Interviewer: A phenylalanine on one strand of our target, a KOW domain-containing protein from Bacteroidales, lies against the framework and CDR2 of a nanobody.

The target sequence is: MATAKFKTNDRVTIVSNSLQPQYKGKVGKIKKVYASFSDNDAEEREFFYRVEVDNTVLKGIACDSDLQPA

The starting nanobody is: QVQLVETGGGSVQAGDSLTLSCAASERLVGLYILGWYRQVPGKEREPVAALRVESGTTNYADSVEGRFTISRDNAKNTMYLRMSSLKPEDTAVYYCAAILRTSGGGLLLYWGQGTQVTVSS

Folding the sequences together gives this model.
């Protein structure tokens, strides 16, 4: 079973955020990890992340490609 | 803004069937992913079933495969979780969920308020 790339409280850099572009390049913190299933395999998981920047929880959820390690 | 409202939860005995409904305030065909999660107190919400709107592809957790079916009725803006052969281990609060993909590629996650399912042995 695949594990999430990031875990709660990890610091991340926001690579993209189309809903709130002002956060691109900012460092945030993972607040919540949500698991879902991939299109290809019920055993393979996709992960989504709730991110917080400076005590503000960002509006949308992020996928792996939206974030990188800080 | 998508509002989701679950109905159909309740108490049943092991081996029974139960169907949950989730009414959406938006057309389902405009959404990206439809899904059901469940949560036992003290644990994180875990995925149960998902339906990808465009492809119609469905996926299930191993623990419910063959027993649960996610479906939708686009005319009624409603998704369903048909649960059969229920076990005490299926006892949880069930949440419907929807992901909207914006035109710019952003993802918005919406939750229902949850409905309790209790399965007695």
């Amino acid at each position: 079973m695949a594990t999430a790339k990031f875990k709660t409280n990890d610091r991340v850099t926001i690579v993209s955020n189309s809903l709130q572009p002002q956060y691109k390049g900012k460092v945030g913190k993972i607040k919540k990890v949500y698991a879902s299933f991939s299109d290809n395999d019920a055993e393979e998981r996709e992960f989504f992340y709730r991110v917080e920047v400076d005590n503000t929880v960002l509006k949308g959820i992020a996928c792996d490609s939206d974030l990188q390690p800080a | 803004q998508v509002q989701l409202v679950e109905t159909g939860g309740g108490s049943v005995q092991a081996g029974d069937s139960l169907t949950l409904s989730c009414a959406a305030s938006e057309r389902l065909v405009g959404l990206y992913i439809l899904g059901w999660y469940r949560q036992v107190p003290g644990k994180e919400r875990e995925p149960v079933a998902a339906l990808r709107v465009e492809s119609g592809t469905t996926n299930y957790a191993d623990s419910v495969e063959g027993r649960f079916t996610i479906s939708r009725d686009n005319a009624k803006n409603t998704m369903y979780l048909r649960m059969s052969s229920l076990k005490p281990e299926d006892t949880a609060v069930y949440y419907c969920a929807a992901i909207l993909r914006t035109s710019g590629g952003g993802l918005l996650l919406y939750w229902g308020q949850g409905t309790q399912v209790t399965v007695s042995s």

How should I read the results?

Designer: Every structure and binding effect here is predicted by computer, not measured. Numbering is sequential along each chain, with no antibody scheme. Each step modifies the running best, initially the starting design.

Interviewer: What does G106V do in the binder's CDR3?

Designer: The G106 backbone hydrogen-bonds to target S18. With valine, predicted binding is greatly reduced, and no reliable pose emerges. Branching so near the backbone may distort the loop.

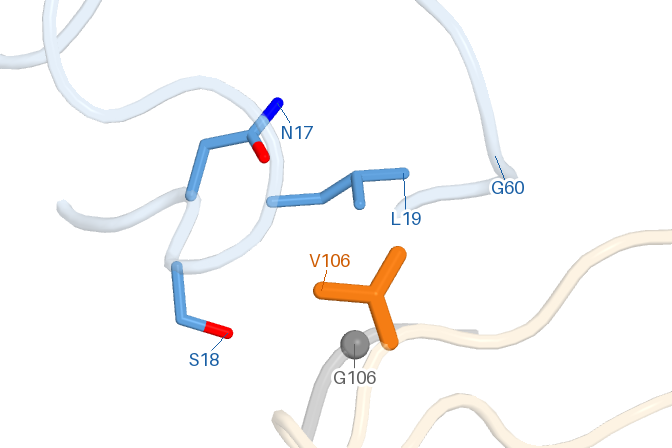
G106V beside target N17, S18, L19 and G60, with the old residue gray, the new orange and the target blue. Throughout, dashed lines are the polar contacts of just the one model drawn; the text counts only contacts that most of the models share.

Interviewer: And L108H with L109I?

Designer: L108 rests on target L19 and K59, and L109 on target Y34 and I61. The pair is far inferior by the score. The binder cannot be placed confidently, perhaps because a polar ring or shifted branch spoils hydrophobic packing.

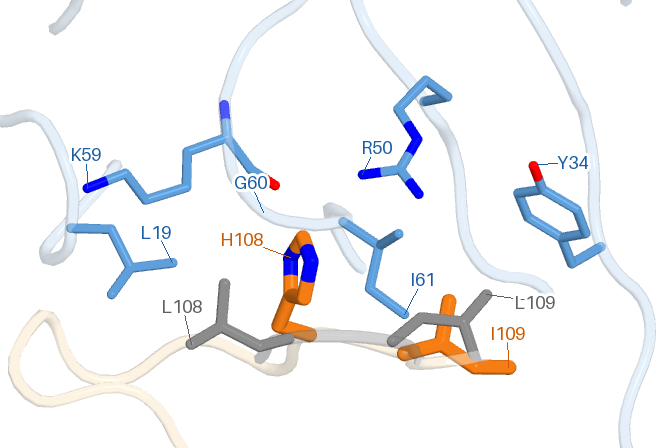
L108H and L109I, overlaid on the earlier pose, near target L19, Y34, K59 and I61.

Interviewer: What about R52K with L109A?

Designer: R52, in CDR2, forms salt bridges with target D39 and E46 and hydrogen-bonds to the target's F37 backbone. L109 covers target Y34 and I61. This step is predicted to be strongly deleterious, leaving the pose uncertain. Lysine keeps the charge but changes the bonding geometry, while alanine removes hydrophobic surface; either could matter.

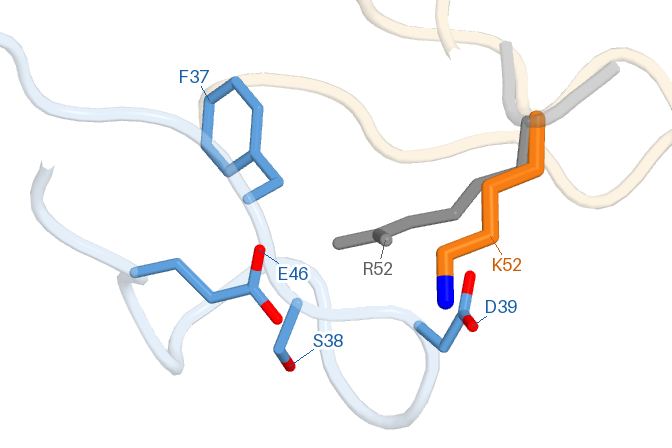
R52K, overlaid on the earlier pose, near target F37, D39 and E46.

Interviewer: How do L108P and L109Y fare?

Designer: They replace the same leucines over target L19, K59, Y34 and I61. Predicted binding is sharply reduced, again without a trustworthy pose. Proline may constrain the backbone, or tyrosine may crowd the patch.

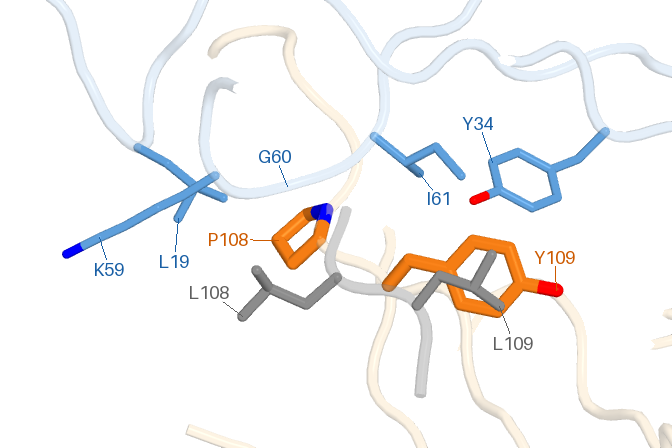
L109Y and L108P with target L19, Y34, K59 and I61.

Interviewer: What happens with G104E and G106Y?

Designer: Both glycines make backbone hydrogen bonds to target S18. The variant is much inferior by the score. E104 only grazes S18, while Y106 hydrogen-bonds to target N17 and meets L19 and G60. Binder T102 and L108 lose their packing on target L19, suggesting a displaced loop.

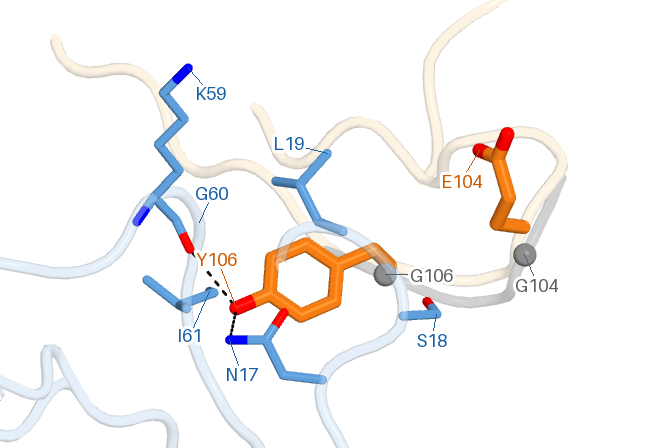
G106Y and G104E near target N17, S18, L19 and G60.

Interviewer: And G105A with L107I?

Designer: G105 brushes target S18. L107 lies against target F48 and I61 and pairs its backbone with that of I61. Predicted binding is greatly reduced. The binder adopts another pose, with neither new residue in stable contact. Possibly the loop loses the shape needed for backbone pairing.

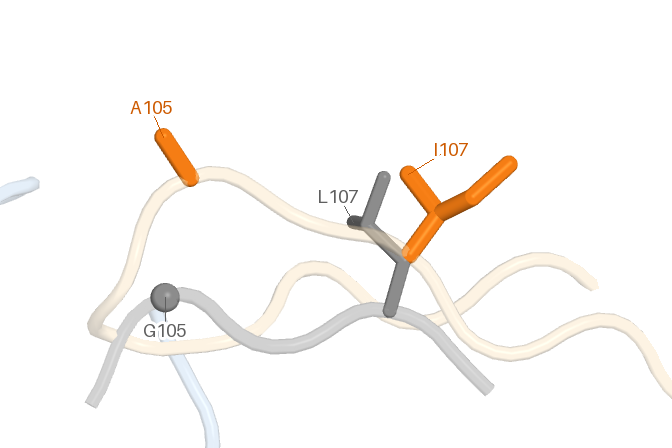
L107I and G105A, with the old binder overlaid on the new pose.

Interviewer: What about N59F with G106W?

Designer: N59, in CDR2, touches target F37 and A42; G106 has its backbone bond to target S18. Predicted binding is improved, and this becomes the running best. F59 adds target S38 and D39. W106 keeps the S18 bond, hydrogen-bonds to the target's S16 backbone, and nestles among target N17, L19, V51, L58 through A62, and D66. Filling that pocket plausibly helps, though this step cannot divide the credit.

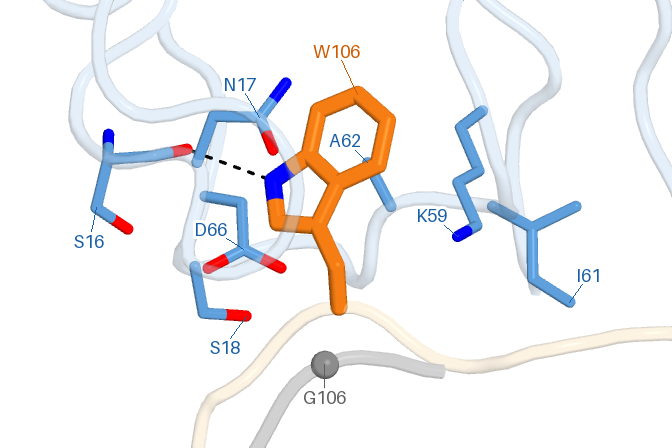
G106W among target S16, N17, S18, I61, A62 and D66.

Interviewer: What does W106T do?

Designer: It removes the indole from that pocket, and is predicted to be highly deleterious. T106 hydrogen-bonds to target S18 and touches L19, but reaches no deeper. This single substitution suggests that small polar contacts cannot replace tryptophan's broad packing.

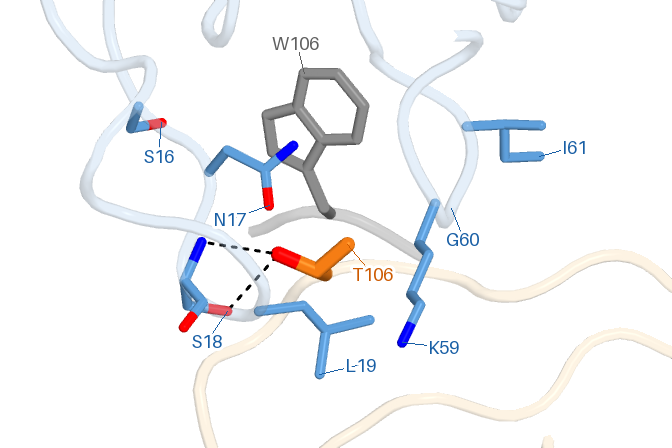
W106T near target S16, S18, L19 and I61.

Interviewer: How about F59M with L107F?

Designer: F59 contacts target F37 through D39 and A42, while L107 now contacts target F48, I61 and C63. The pair is superior by the score and joins the running best. M59 lies against target F37, D41 and A42. F107 keeps leucine's partners and backbone bond. Its ring may cover them more fully, but methionine's flexibility could equally contribute.

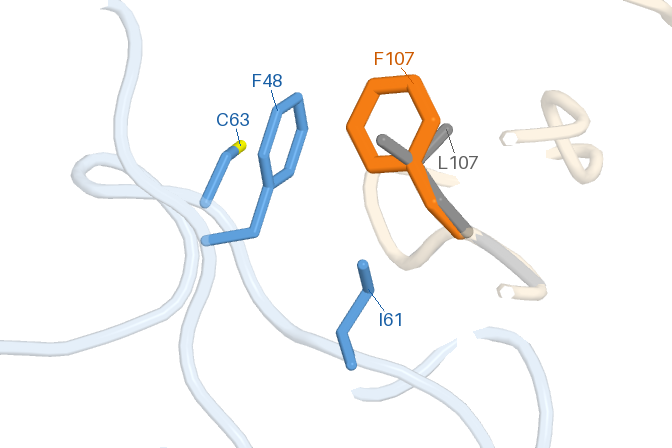
L107F against target F48, I61 and C63.

Interviewer: And T57N with L108P?

Designer: T57, in CDR2, only skims target D39, and L108 leans on target K59. Predicted binding is severely reduced, with no dependable pose. Both steps containing L108P fare badly, which casts suspicion on proline without isolating it.

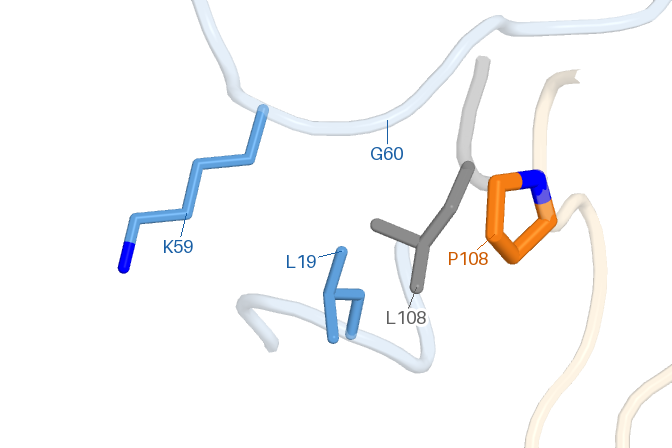
L108P near target L19, K59 and G60.

Interviewer: What comes of Y32R with S103F?

Designer: Y32, in CDR1, hydrogen-bonds to target E46 and touches F48; S103 has no lasting contact. The result is inferior by the score. R32 forms a salt bridge with target E46, and the F103 backbone bonds to target S18, but binder S55 loses its bond to target D39. The charge pair may not repay the lost contacts.

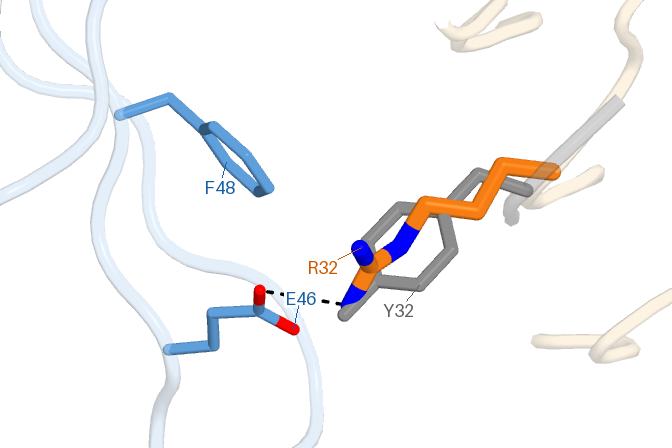
Y32R beside target E46 and F48.

Interviewer: What about R52F alone?

Designer: R52 still bridges target D39 and E46 and bonds to the F37 backbone. The substitution is predicted to be beneficial and enters the running best. F52 lies along target F37, S38 and D39, and binder M59 also reaches D39. Exposed salt bridges compete with water, so a ring covering this stretch may be worth more.

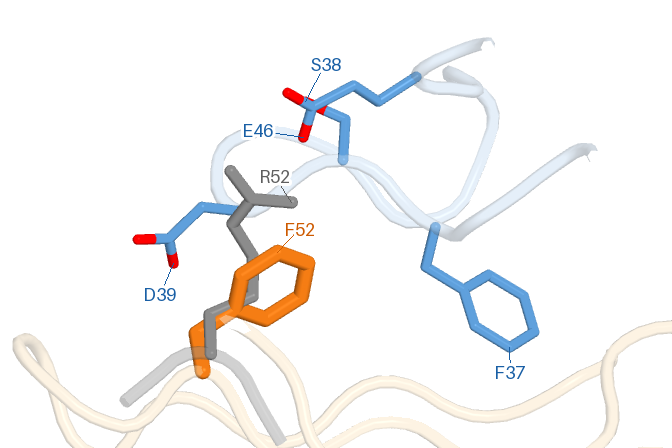
R52F with target F37, S38, D39 and E46.

Interviewer: How do G104K and G105Y do?

Designer: Both glycines lightly touch target S18, and G105 also skirts target C63 and D66. Predicted binding is much reduced. K104 finds no stable partner, Y105 meets target S16 and S18, and binder Y32 loses target E46. The turn may need glycine's backbone freedom.

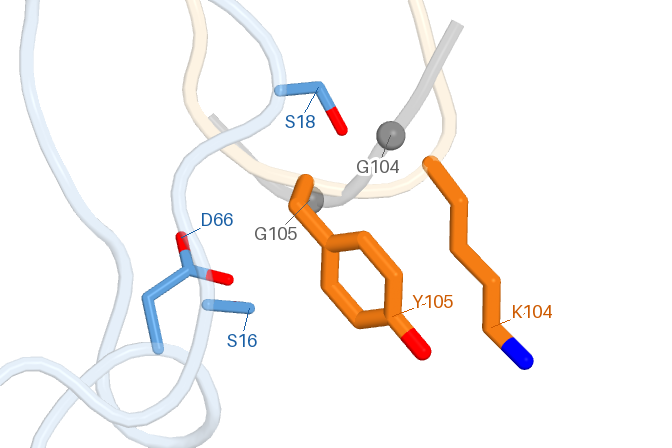
G105Y and G104K near target S16, S18 and D66.

Interviewer: And T102G?

Designer: T102, in CDR3, hydrogen-bonds to target S18 and rests on L19. Here predicted binding is reduced. Glycine holds neither contact, and binder S55, T57 and M59 lose contacts with target D39. Threonine probably helps seat the loop, though its own contacts do not explain those distant losses.

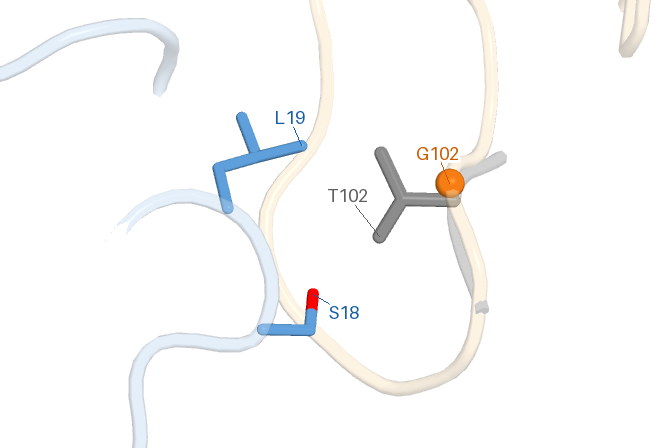
T102G beside target S18 and L19.

Interviewer: What about F52V with F107Y?

Designer: F52 covers target F37 through D39, and F107 covers target F48, I61 and C63. By the score, this is far inferior. Y107 retains those contacts, but V52 touches only D39, and binder S55 and T57 lose their bonds to it. Valine may be too short, although a cost from tyrosine's hydroxyl remains possible.

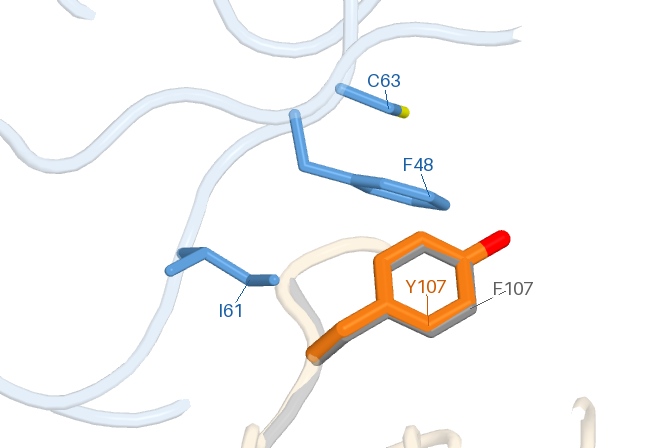
F107Y against target F48, I61 and C63.

Interviewer: And F52R with I99L?

Designer: F52 lies on that same stretch, while I99, in CDR3, touches target F48. The combination is predicted to be strongly deleterious. R52 bridges to target E46 and L99 contacts target F48 and I61, but the bonds from binder S55 and T57 to target D39 vanish. This fits the earlier preference for phenylalanine, with leucine's share unresolved.

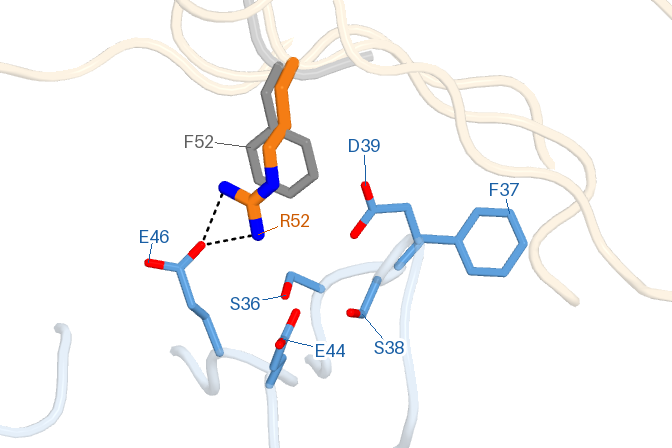
F52R near target F37, S38, D39 and E46.

Interviewer: Which design is best overall?

Designer: The one carrying R52F, N59M, G106W and L107F. Its predicted binding is greatly improved over the start, with a confidently modelled interface.

Its sequence is: QVQLVETGGGSVQAGDSLTLSCAASERLVGLYILGWYRQVPGKEREPVAALFVESGTTMYADSVEGRFTISRDNAKNTMYLRMSSLKPEDTAVYYCAAILRTSGGWFLLYWGQGTQVTVSS

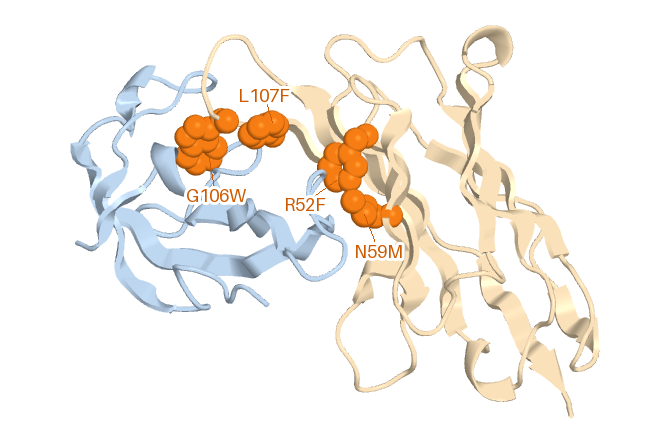
The whole final complex, with the target pale blue, the binder pale orange and side chains that differ from the start as orange spheres.

Interviewer: What does this target want from a binder?

Designer: The predictions favor aromatic and hydrophobic coverage of two areas. In CDR3, that means tryptophan at 106 in the pocket around target L19, V51 and I61, phenylalanine at 107 over target F48, and leucines at 108 and 109 over target L19 and Y34. In CDR2, they favor phenylalanine at 52 along target F37 through D39, with methionine at 59 alongside. The evidence is most direct at 52 and 106, where single substitutions isolate the effect.

Hydrogen bonds surround this packing: binder T102 to target S18, binder Y32 to target E46, binder S55 and T57 to target D39, and framework Y37 to the target's A35 backbone.

The predictions argue against stripping the side chain from binder 102 or choosing arginine merely because target acids are nearby. From paired substitutions only, they also discourage replacing the binder's glycines at 104 and 105 or its leucines at 108 and 109.